Side-chain swaps in a minibinder designed against MraZ

The target is the transcriptional regulator MraZ from Opitutae, or possibly one domain of it: MSANNTGKFFGEYRHSVDDKGRLTIPSQWRPELDSDANNFLALPSLTEKSVTVYPPRMIEQLYERFSQISMGNKDGQRAIRRVMSMAQNFSFDRQGRINLSEKLIKHAGLSKSVVLLGEASKFMIYDEALYDQLMAEDEASDDLADIAKDFGF

The starting design is an 82-residue minibinder: SPPTPLERLFVLIMKHWISIAEENLERLKAMEASGEASPEEVEEFRRELIEFLEDMIEMAEEQGNRYSRRFIRRVRKIMSLA

A model of the two together, with the target as the first chain:
Amino acid sequence: MSANNTGKFFGEYRHSVDDKGRLTIPSQWRPELDSDANNFLALPSLTEKSVTVYPPRMIEQLYERFSQISMGNKDGQRAIRRVMSMAQNFSFDRQGRINLSEKLIKHAGLSKSVVLLGEASKFMIYDEALYDQLMAEDEASDDLADIAKDFGF
Amino acid sequence: SPPTPLERLFVLIMKHWISIAEENLERLKAMEASGEASPEEVEEFRRELIEFLEDMIEMAEEQGNRYSRRFIRRVRKIMSLA
């Protein structure tokens, strides 16, 4: 795998889930699907009700995050075991569609509509109603405005 | 055939955790040999090590992939020495 692991997942997109329970990714992300690297890993997020999707080139970086575990860190061990028990390999079809497992759908509370959020090298899947609630809460918070001032936003 | 992303992640995690377990087995044996740790301290450390090894076996069983049996055997060997 190349050392150049720059991300290709940008933007926020909304999609309905079709009658067969399938999700479609944006056409803007199609280049990531056009190679032998169409073999992705979906994990539950540990910090919120969402699914994180990693392309195969990200597995070593994901492992590096897990490698900080010590024998005495029982909470970290439990978290890794939970993530691994819910993880799903998948490939997108030619129309860029997938089915997530029941475990991941239940974890993220996904229903008829989702938000796909790019995070450069990976992307997230949220239930649309939950995502909109989280964004409304962020906009109401003075903390974000204060943080933005410190970085010149 | 090449491993899937999940198999790659599993192998990387298990190899790292085995390294941790082997290091701590050496620490346990040093504690026993030195005699400076109380029997209660030695048993608590042993229990923690055994629990870690049991968690590794459970994860490998849950994954049930083509690497799982080899890792389970290696973990059981470490456990037998604890």

The site is largely helical. The binder's first helix runs from target Asn39, Leu41 and Asn89 across a mostly hydrophobic surface formed by Ile59, Leu62, Tyr63, Phe66 and Met84. Its second helix meets target Met71, Lys74 and Arg81, and also reaches Met84.

All structures here are models, and every effect on binding is predicted from them, not measured. Each trial makes several swaps in the best binder so far, called the parent.

Trial 1. Pro5Ser replaces a proline lying against target Asn39 and Ile59, and Glu48His a glutamate that touches target Met71 and hydrogen-bonds to the Gly72 backbone. The predicted effect is to leave affinity about unchanged, so the parent stays. Ser5 forms hydrogen bonds with target Asn39 and Asn89, whereas His48 only grazes Met71. A gain at one site may cancel a loss at the other.

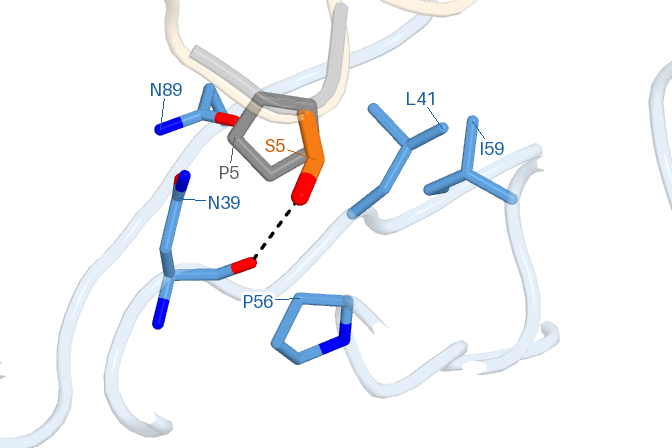
Pro5Ser near target Asn39, Ile59 and Asn89, with the old side chain gray, the new one orange and target residues blue. Each close-up shows one of several predicted models, with close polar atoms joined by dashes; only those that persist from model to model count as bonds in the text.

Trial 2. Pro5Thr changes the same proline, while Glu51Asp shortens the acid paired with target Lys74. Against the parent, this variant wins on predicted affinity and takes its place. Asp51 keeps the salt bridge. Thr5 hydrogen-bonds to target Asn39 and Asn89 and rests on Leu41. Unlike proline, threonine offers a backbone NH and a hydroxyl, which plausibly suit this partly polar corner.

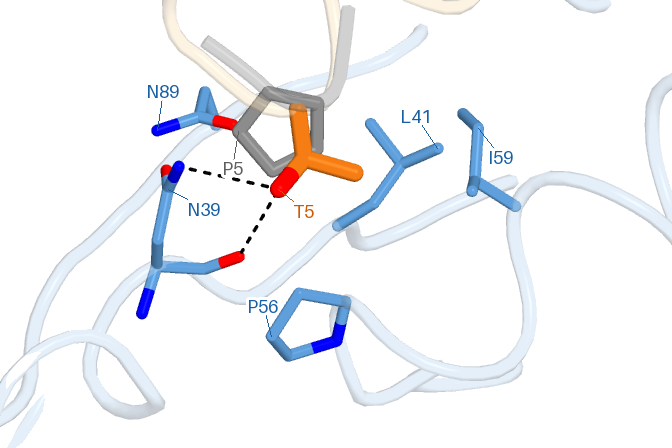
Pro5Thr beside target Asn39, Leu41 and Asn89.

Trial 3. Thr5Pro reverses that swap, and Gln63Met replaces a glutamine hydrogen-bonded to the backbone of target Met84. The expectation is that the pair weakens binding, and the parent is retained. Pro5 and Met63 both make nonpolar contacts but lose their predecessors' hydrogen bonds, suggesting that packing alone is a poor substitute at one or both positions.

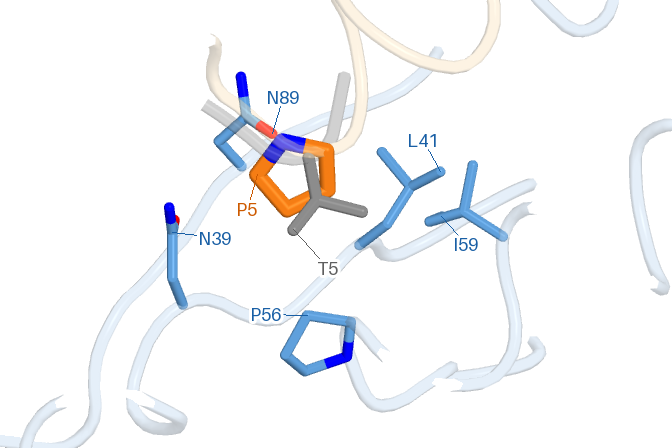
Thr5Pro among target Asn39, Ile59 and Asn89.

Trial 4. Leu6Phe alters a residue nestled against target Leu41, Ala87 and Asn89, and Ile13Tyr one resting on target Phe66 and Met84. Together they probably impair binding severely, and neither is kept. Phe6 reaches target Met84 and Tyr13 hydrogen-bonds to target Gln77, but binder His16, Trp17 and Phe45 each lose a contact. The larger rings may prevent the helices from seating properly.

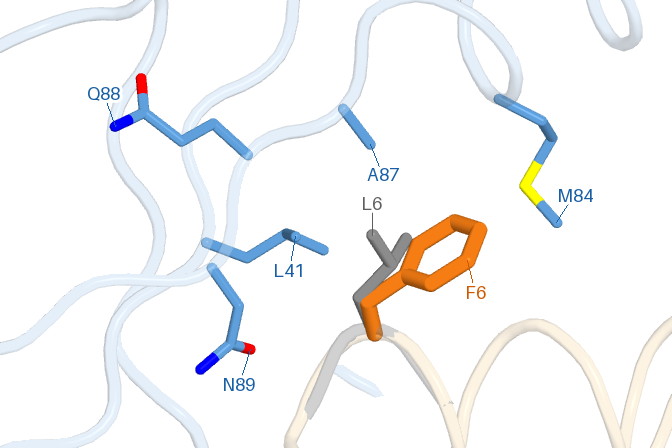
Leu6Phe with target Leu41, Met84, Ala87 and Asn89.

Trial 5. Ile20Leu changes a residue that just brushes target Ile69 and Met71, and Leu49Phe one lying against Met71. In the model, these swaps lower affinity sharply, so the parent stands. Phe49 still meets target Met71, but binder Glu48 loses its hold on Met71 and Gly72. The altered shapes perhaps disturb the fit around this target loop.

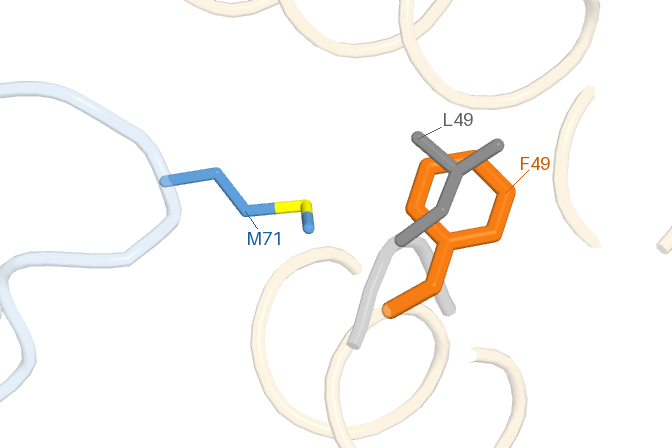
Leu49Phe next to target Met71.

Trial 6. Ile13Leu reshapes the residue on target Phe66 and Met84, and Glu58Leu replaces an acid salt-bridged to target Arg81. The variant beats the parent on computed affinity, and both swaps are carried forward. Leu13 additionally reaches target Tyr63, while Leu58 lies against Arg81 without the charge pair. Leucine favors helices and may fit both surfaces better, since arginine has a nonpolar stem, but the two contributions cannot be separated.

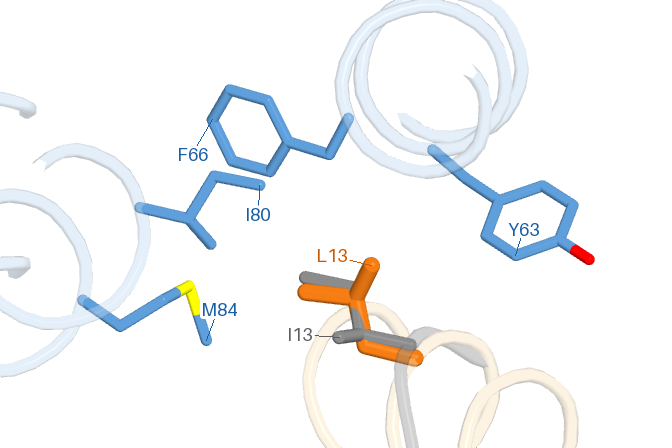
Ile13Leu facing target Tyr63, Phe66 and Met84.

Trial 7. Leu6Ile changes the leucine beside target Leu41, Arg8Ser an arginine lying on target Ile59, and Met59Trp a methionine touching target Arg81 and Met84. The set is expected to weaken binding greatly and is discarded. Ile6 and Trp59 keep their partners, but Ser8 makes no lasting contact, and binder Thr5 loses its contact with target Leu41 and some bonding to Asn39. The start of the first helix may have shifted.

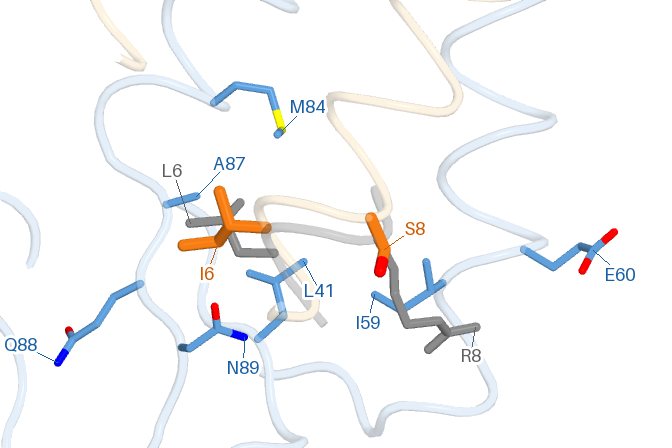
Leu6Ile and Arg8Ser near target Leu41, Ile59, Ala87 and Asn89.

Trial 8. Leu9Ile alters a residue surrounded by target Ile59, Leu62, Tyr63 and Met84. Glu48Trp and Phe52Tyr change two that flank target Met71 and also touch Gly72 and Gln77, respectively. These swaps probably harm binding considerably, leaving the parent in place. Ile9 keeps the same neighbors, but the Gly72 and Gln77 contacts vanish, and binder Asn24 and Phe45 leave Met71. Crowding around that methionine is a likely cause.

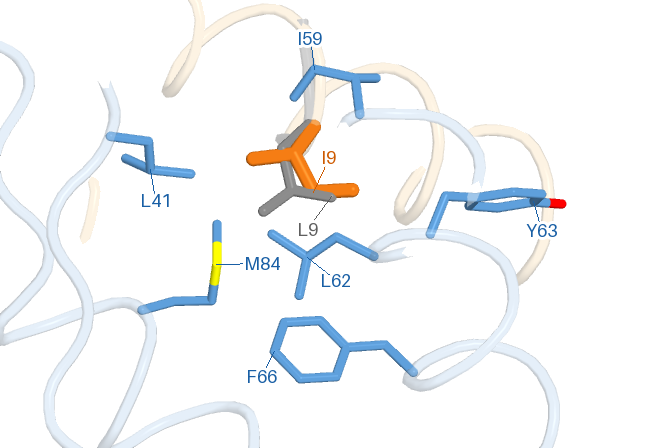
Leu9Ile among target Ile59, Leu62, Tyr63 and Met84.

Trial 9. Leu12Gln replaces a leucine lying on target Tyr63, and Phe52Val the ring against target Met71 and Gln77. The computed result is a steep fall in affinity, and both are dropped. Gln12 gains a hydrogen bond to target Glu60, but Val52 no longer reaches Gln77, and binder Asn24, Phe45 and Glu48 lose their packing against Met71. Phe52 may therefore help organize this cluster.

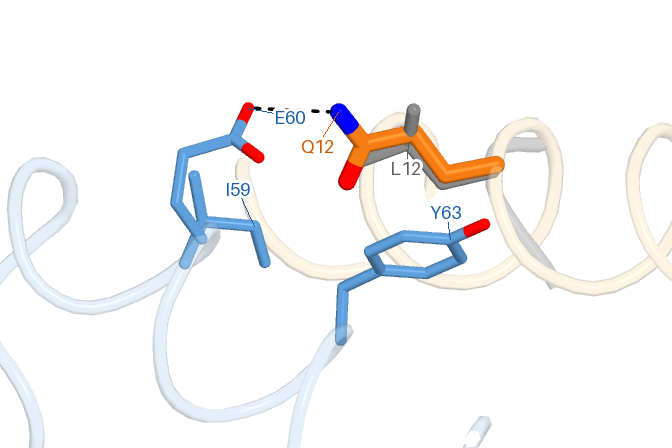
Leu12Gln beside target Glu60 and Tyr63.

Trial 10. Leu12Val shortens the residue on target Tyr63, and Asp51Gln neutralizes the partner of target Lys74. Against the parent, the variant loses heavily on predicted affinity and is set aside. Val12 still touches Tyr63, but Gln51 scarcely meets Lys74. Binder Glu62 also loses its salt bridge to target Arg81, although binder Asp55 gains one. Weaker charge pairing and valine's low helix preference could both contribute.

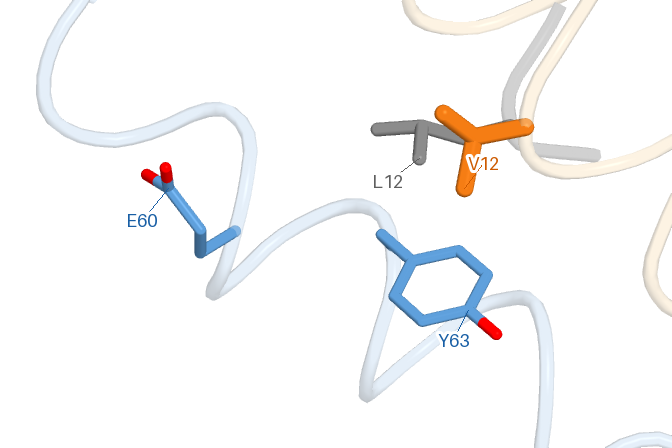
Leu12Val near target Glu60 and Tyr63.

Trial 11. Leu6Phe returns beside target Leu41, together with Leu12Met on target Tyr63 and Leu58Glu on target Arg81. The models suggest that this combination weakens binding, so the parent continues. Phe6 adds target Met84, Met12 keeps Tyr63, and both Glu58 and binder Asp55 form salt bridges to Arg81. These contacts do not explain the loss, though it agrees with a preference for leucine at position 58.

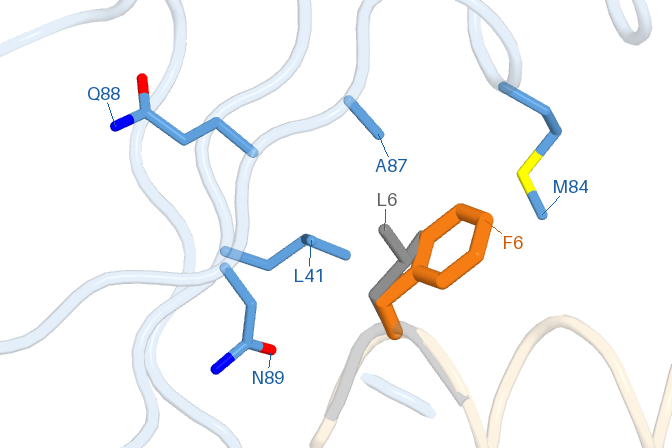
Leu6Phe against target Leu41, Met84, Ala87 and Asn89.

Trial 12. Phe10Trp enlarges a ring that skims target Met84, and Gln63Phe replaces the glutamine bonded to that residue's backbone. The pair probably impairs binding markedly and is not adopted. Trp10 now presses on Met84, while Phe63 hardly touches it, and the salt bridge from binder Glu62 to target Arg81 disappears. Extra bulk apparently fails to make up for the lost polar contacts.

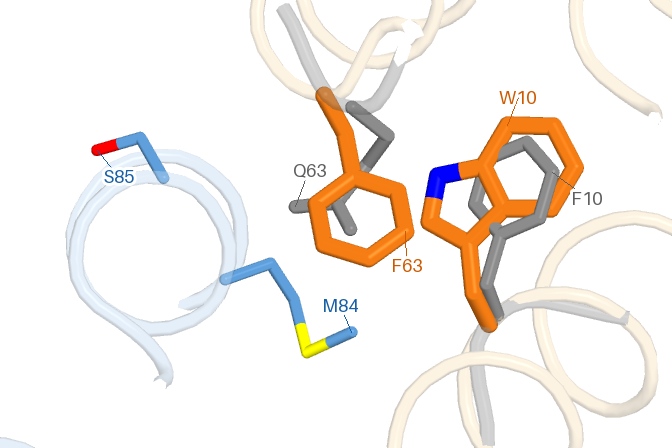
Gln63Phe and Phe10Trp near target Met84 and Ser85.

Trial 13. Thr5Ala trims the threonine bonded to target Asn39 and Asn89, Leu13Ile changes the leucine on target Tyr63, Phe66 and Met84, and Gln63Met again replaces the glutamine at the Met84 backbone. The predicted effect is much lower affinity, and the parent remains. Ala5 retains only a backbone hydrogen bond and leaves Leu41, Ile13 misses Tyr63, and Met63 loses the bond to Met84. Several small losses probably accumulate.

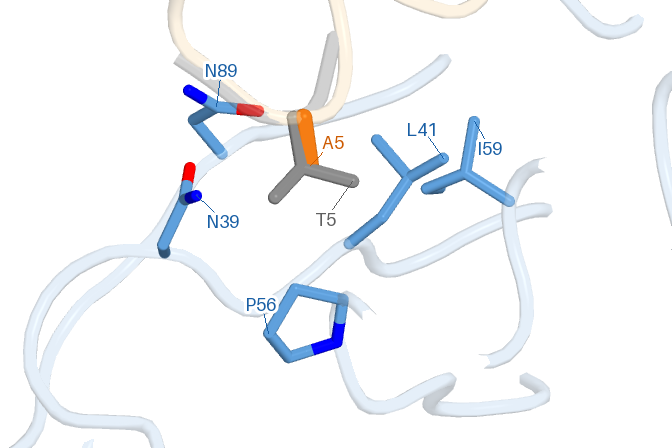
Thr5Ala with target Asn39, Leu41, Ile59 and Asn89.

Trial 14. Arg8Ala shortens the residue on target Ile59, and Leu9Phe enlarges its neighbor, which also touches target Leu62, Tyr63 and Met84. The variant trails the parent by far in modelled affinity and is rejected. Ala8 has no stable partner. Phe9 reaches target Leu41 and Phe66, but binder Leu13 loses target Tyr63 and binder Met59 loses target Arg81, hinting that the ring displaces nearby side chains.

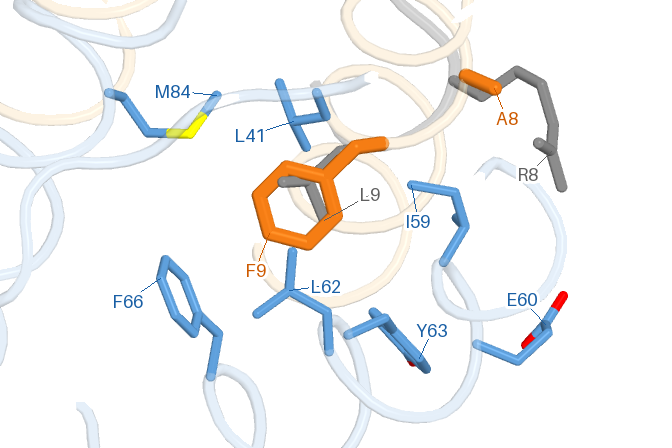
Leu9Phe and Arg8Ala near target Ile59, Leu62, Tyr63, Phe66 and Met84.

Trial 15. Pro3Tyr changes a loop residue that grazes target Asn39, and Thr5Ile replaces the threonine hydrogen-bonded to it. The expectation is weaker binding, so neither swap is kept. Tyr3 remains peripheral. Ile5 packs broadly, adding target Phe40, but forms no hydrogen bonds to Asn39. This again suggests that the hydroxyl at position 5 matters.

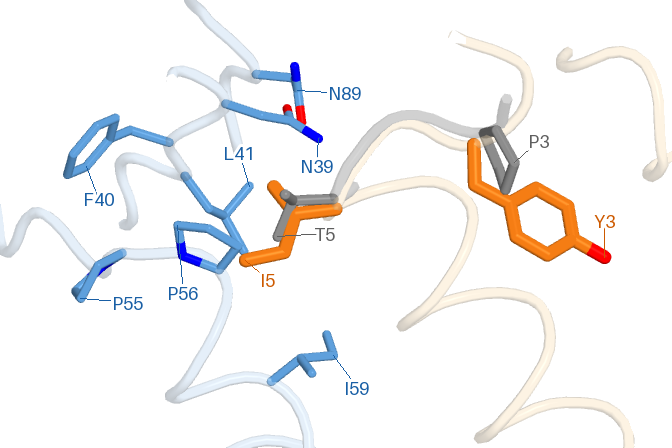
Thr5Ile and Pro3Tyr beside target Asn39, Phe40, Leu41 and Ile59.

Trial 16. Leu6His alters the residue against target Leu41, Ala87 and Asn89, and Asn24Asp one touching target Met71. These swaps probably weaken binding a great deal, and the parent is unchanged. His6 gains a hydrogen bond to the backbone of target Met84, but Asp24 nearly leaves Met71, and binder Phe45 and Glu48 lose it too. A charge beside this hydrophobic side chain may be costly, as may polarity at position 6.

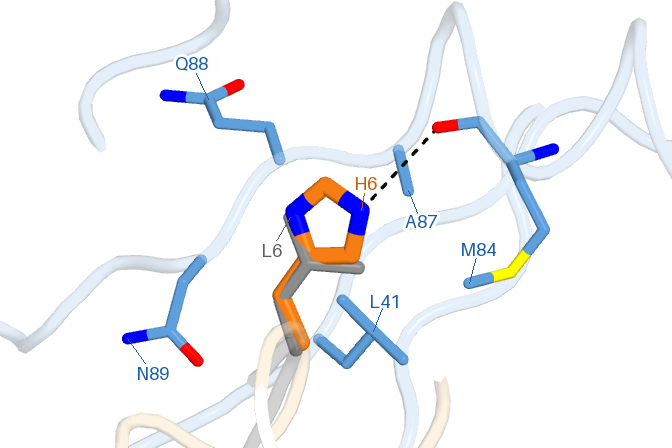
Leu6His among target Leu41, Met84, Ala87 and Asn89.

Trial 17. Thr4Asn changes a loop residue on target Asn89, while Ile20Val and Asp55Asn alter residues in only glancing contact with target Met71 and Arg81, respectively. Together they raise predicted affinity, and this variant becomes the parent. Asn4 and Val20 keep much the same contacts. Asn55 hydrogen-bonds to Arg81, which binder Glu62 now also packs against. A better-seated arginine is a plausible explanation, although no swap is tested alone.

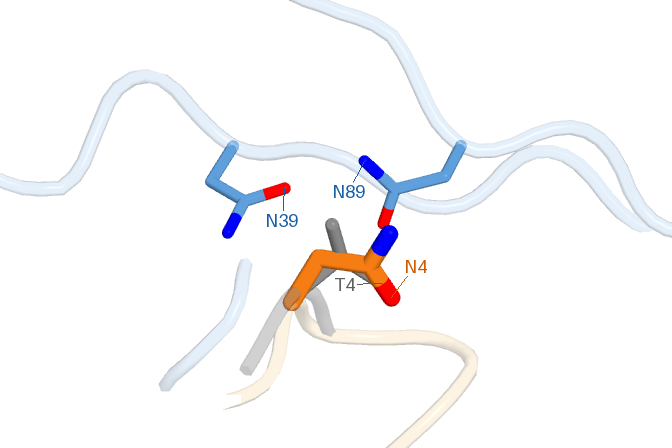
Thr4Asn next to target Asn39 and Asn89.

Trial 18. Leu9Met changes the leucine on target Leu62, Tyr63 and Met84, Phe45Asn a ring on target Met71, and Asp51His the acid paired with target Lys74. The variant loses to the parent on computed affinity and goes no further. Met9 touches more of the hydrophobic surface, but Asn45 has no persistent contact and His51 forms no salt bridge. Those losses probably outweigh any added packing.

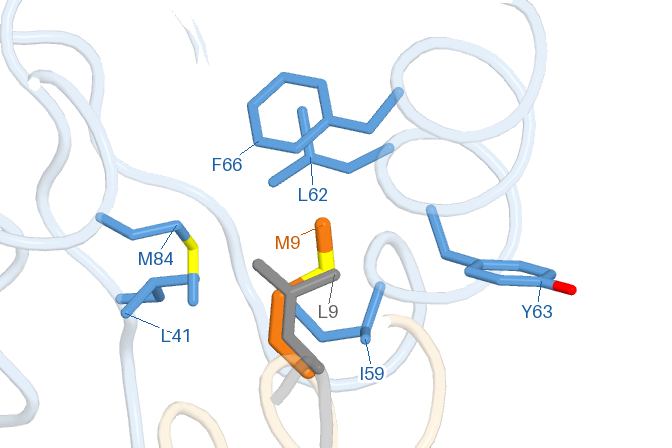
Leu9Met facing target Ile59, Leu62, Tyr63, Phe66 and Met84.

Trial 19. Leu6Lys replaces the leucine against target Leu41, Met84, Ala87 and Asn89, and Ser19Lys a serine with no regular partner. The pair is expected to weaken binding, so the parent is kept. Lys19 likewise finds no partner, while Lys6 hydrogen-bonds to the Ala87 backbone but loses Met84. A charge in this largely nonpolar pocket is the likelier cause.

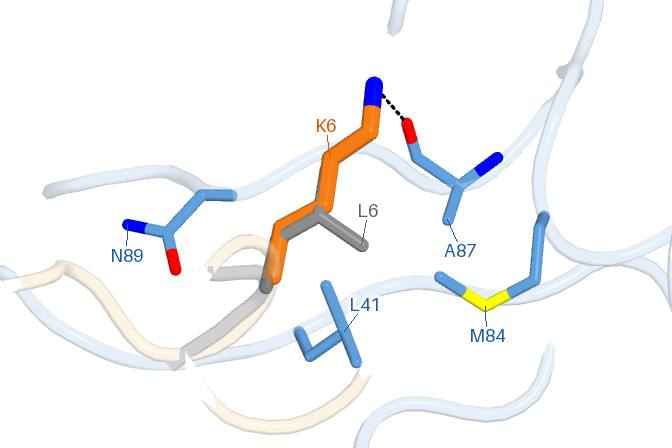
Leu6Lys with target Leu41, Met84, Ala87 and Asn89.

The best design is that of trial 17, which carries Thr4Asn, Pro5Thr, Ile13Leu, Ile20Val, Glu51Asp, Asp55Asn and Glu58Leu. Its interface is modelled with confidence, and it is predicted to bind far better than the starting design.

Its sequence is: SPPNTLERLFVLLMKHWISVAEENLERLKAMEASGEASPEEVEEFRRELIDFLENMILMAEEQGNRYSRRFIRRVRKIMSLA

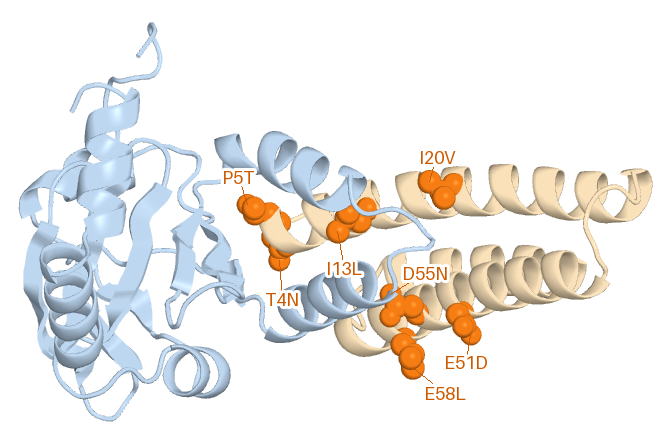
The final complex, with the target pale blue, the binder pale orange and side chains that differ from the start as orange spheres.

Because swaps always come in groups, preferences at single positions remain inferences. On the binder's first helix, the predictions favor threonine at position 5, combining hydrogen bonds to target Asn39 and Asn89 with modest packing. They favor a long side chain at 8, over target Ile59, and leucines at 6, 9, 12 and 13, covering target Leu41, Leu62, Tyr63, Phe66 and Met84. Binder His16 and Trp17 extend this surface but are never varied.

Around target Met71, the predictions favor keeping binder Asn24, Phe45, Glu48 and Phe52 together. Target Lys74 appears to want an acid at position 51, and the Met84 backbone a hydrogen-bonding glutamine at 63. Target Arg81 is best served by a mixture of binder Asn55, hydrophobic Leu58 and Met59, and charged Glu62. The predictions argue against aromatic or charged replacements for the first helix's leucines, disturbance of the Met71 cluster, and giving up the hydrogen bonds at positions 5 and 63 for nonpolar contact.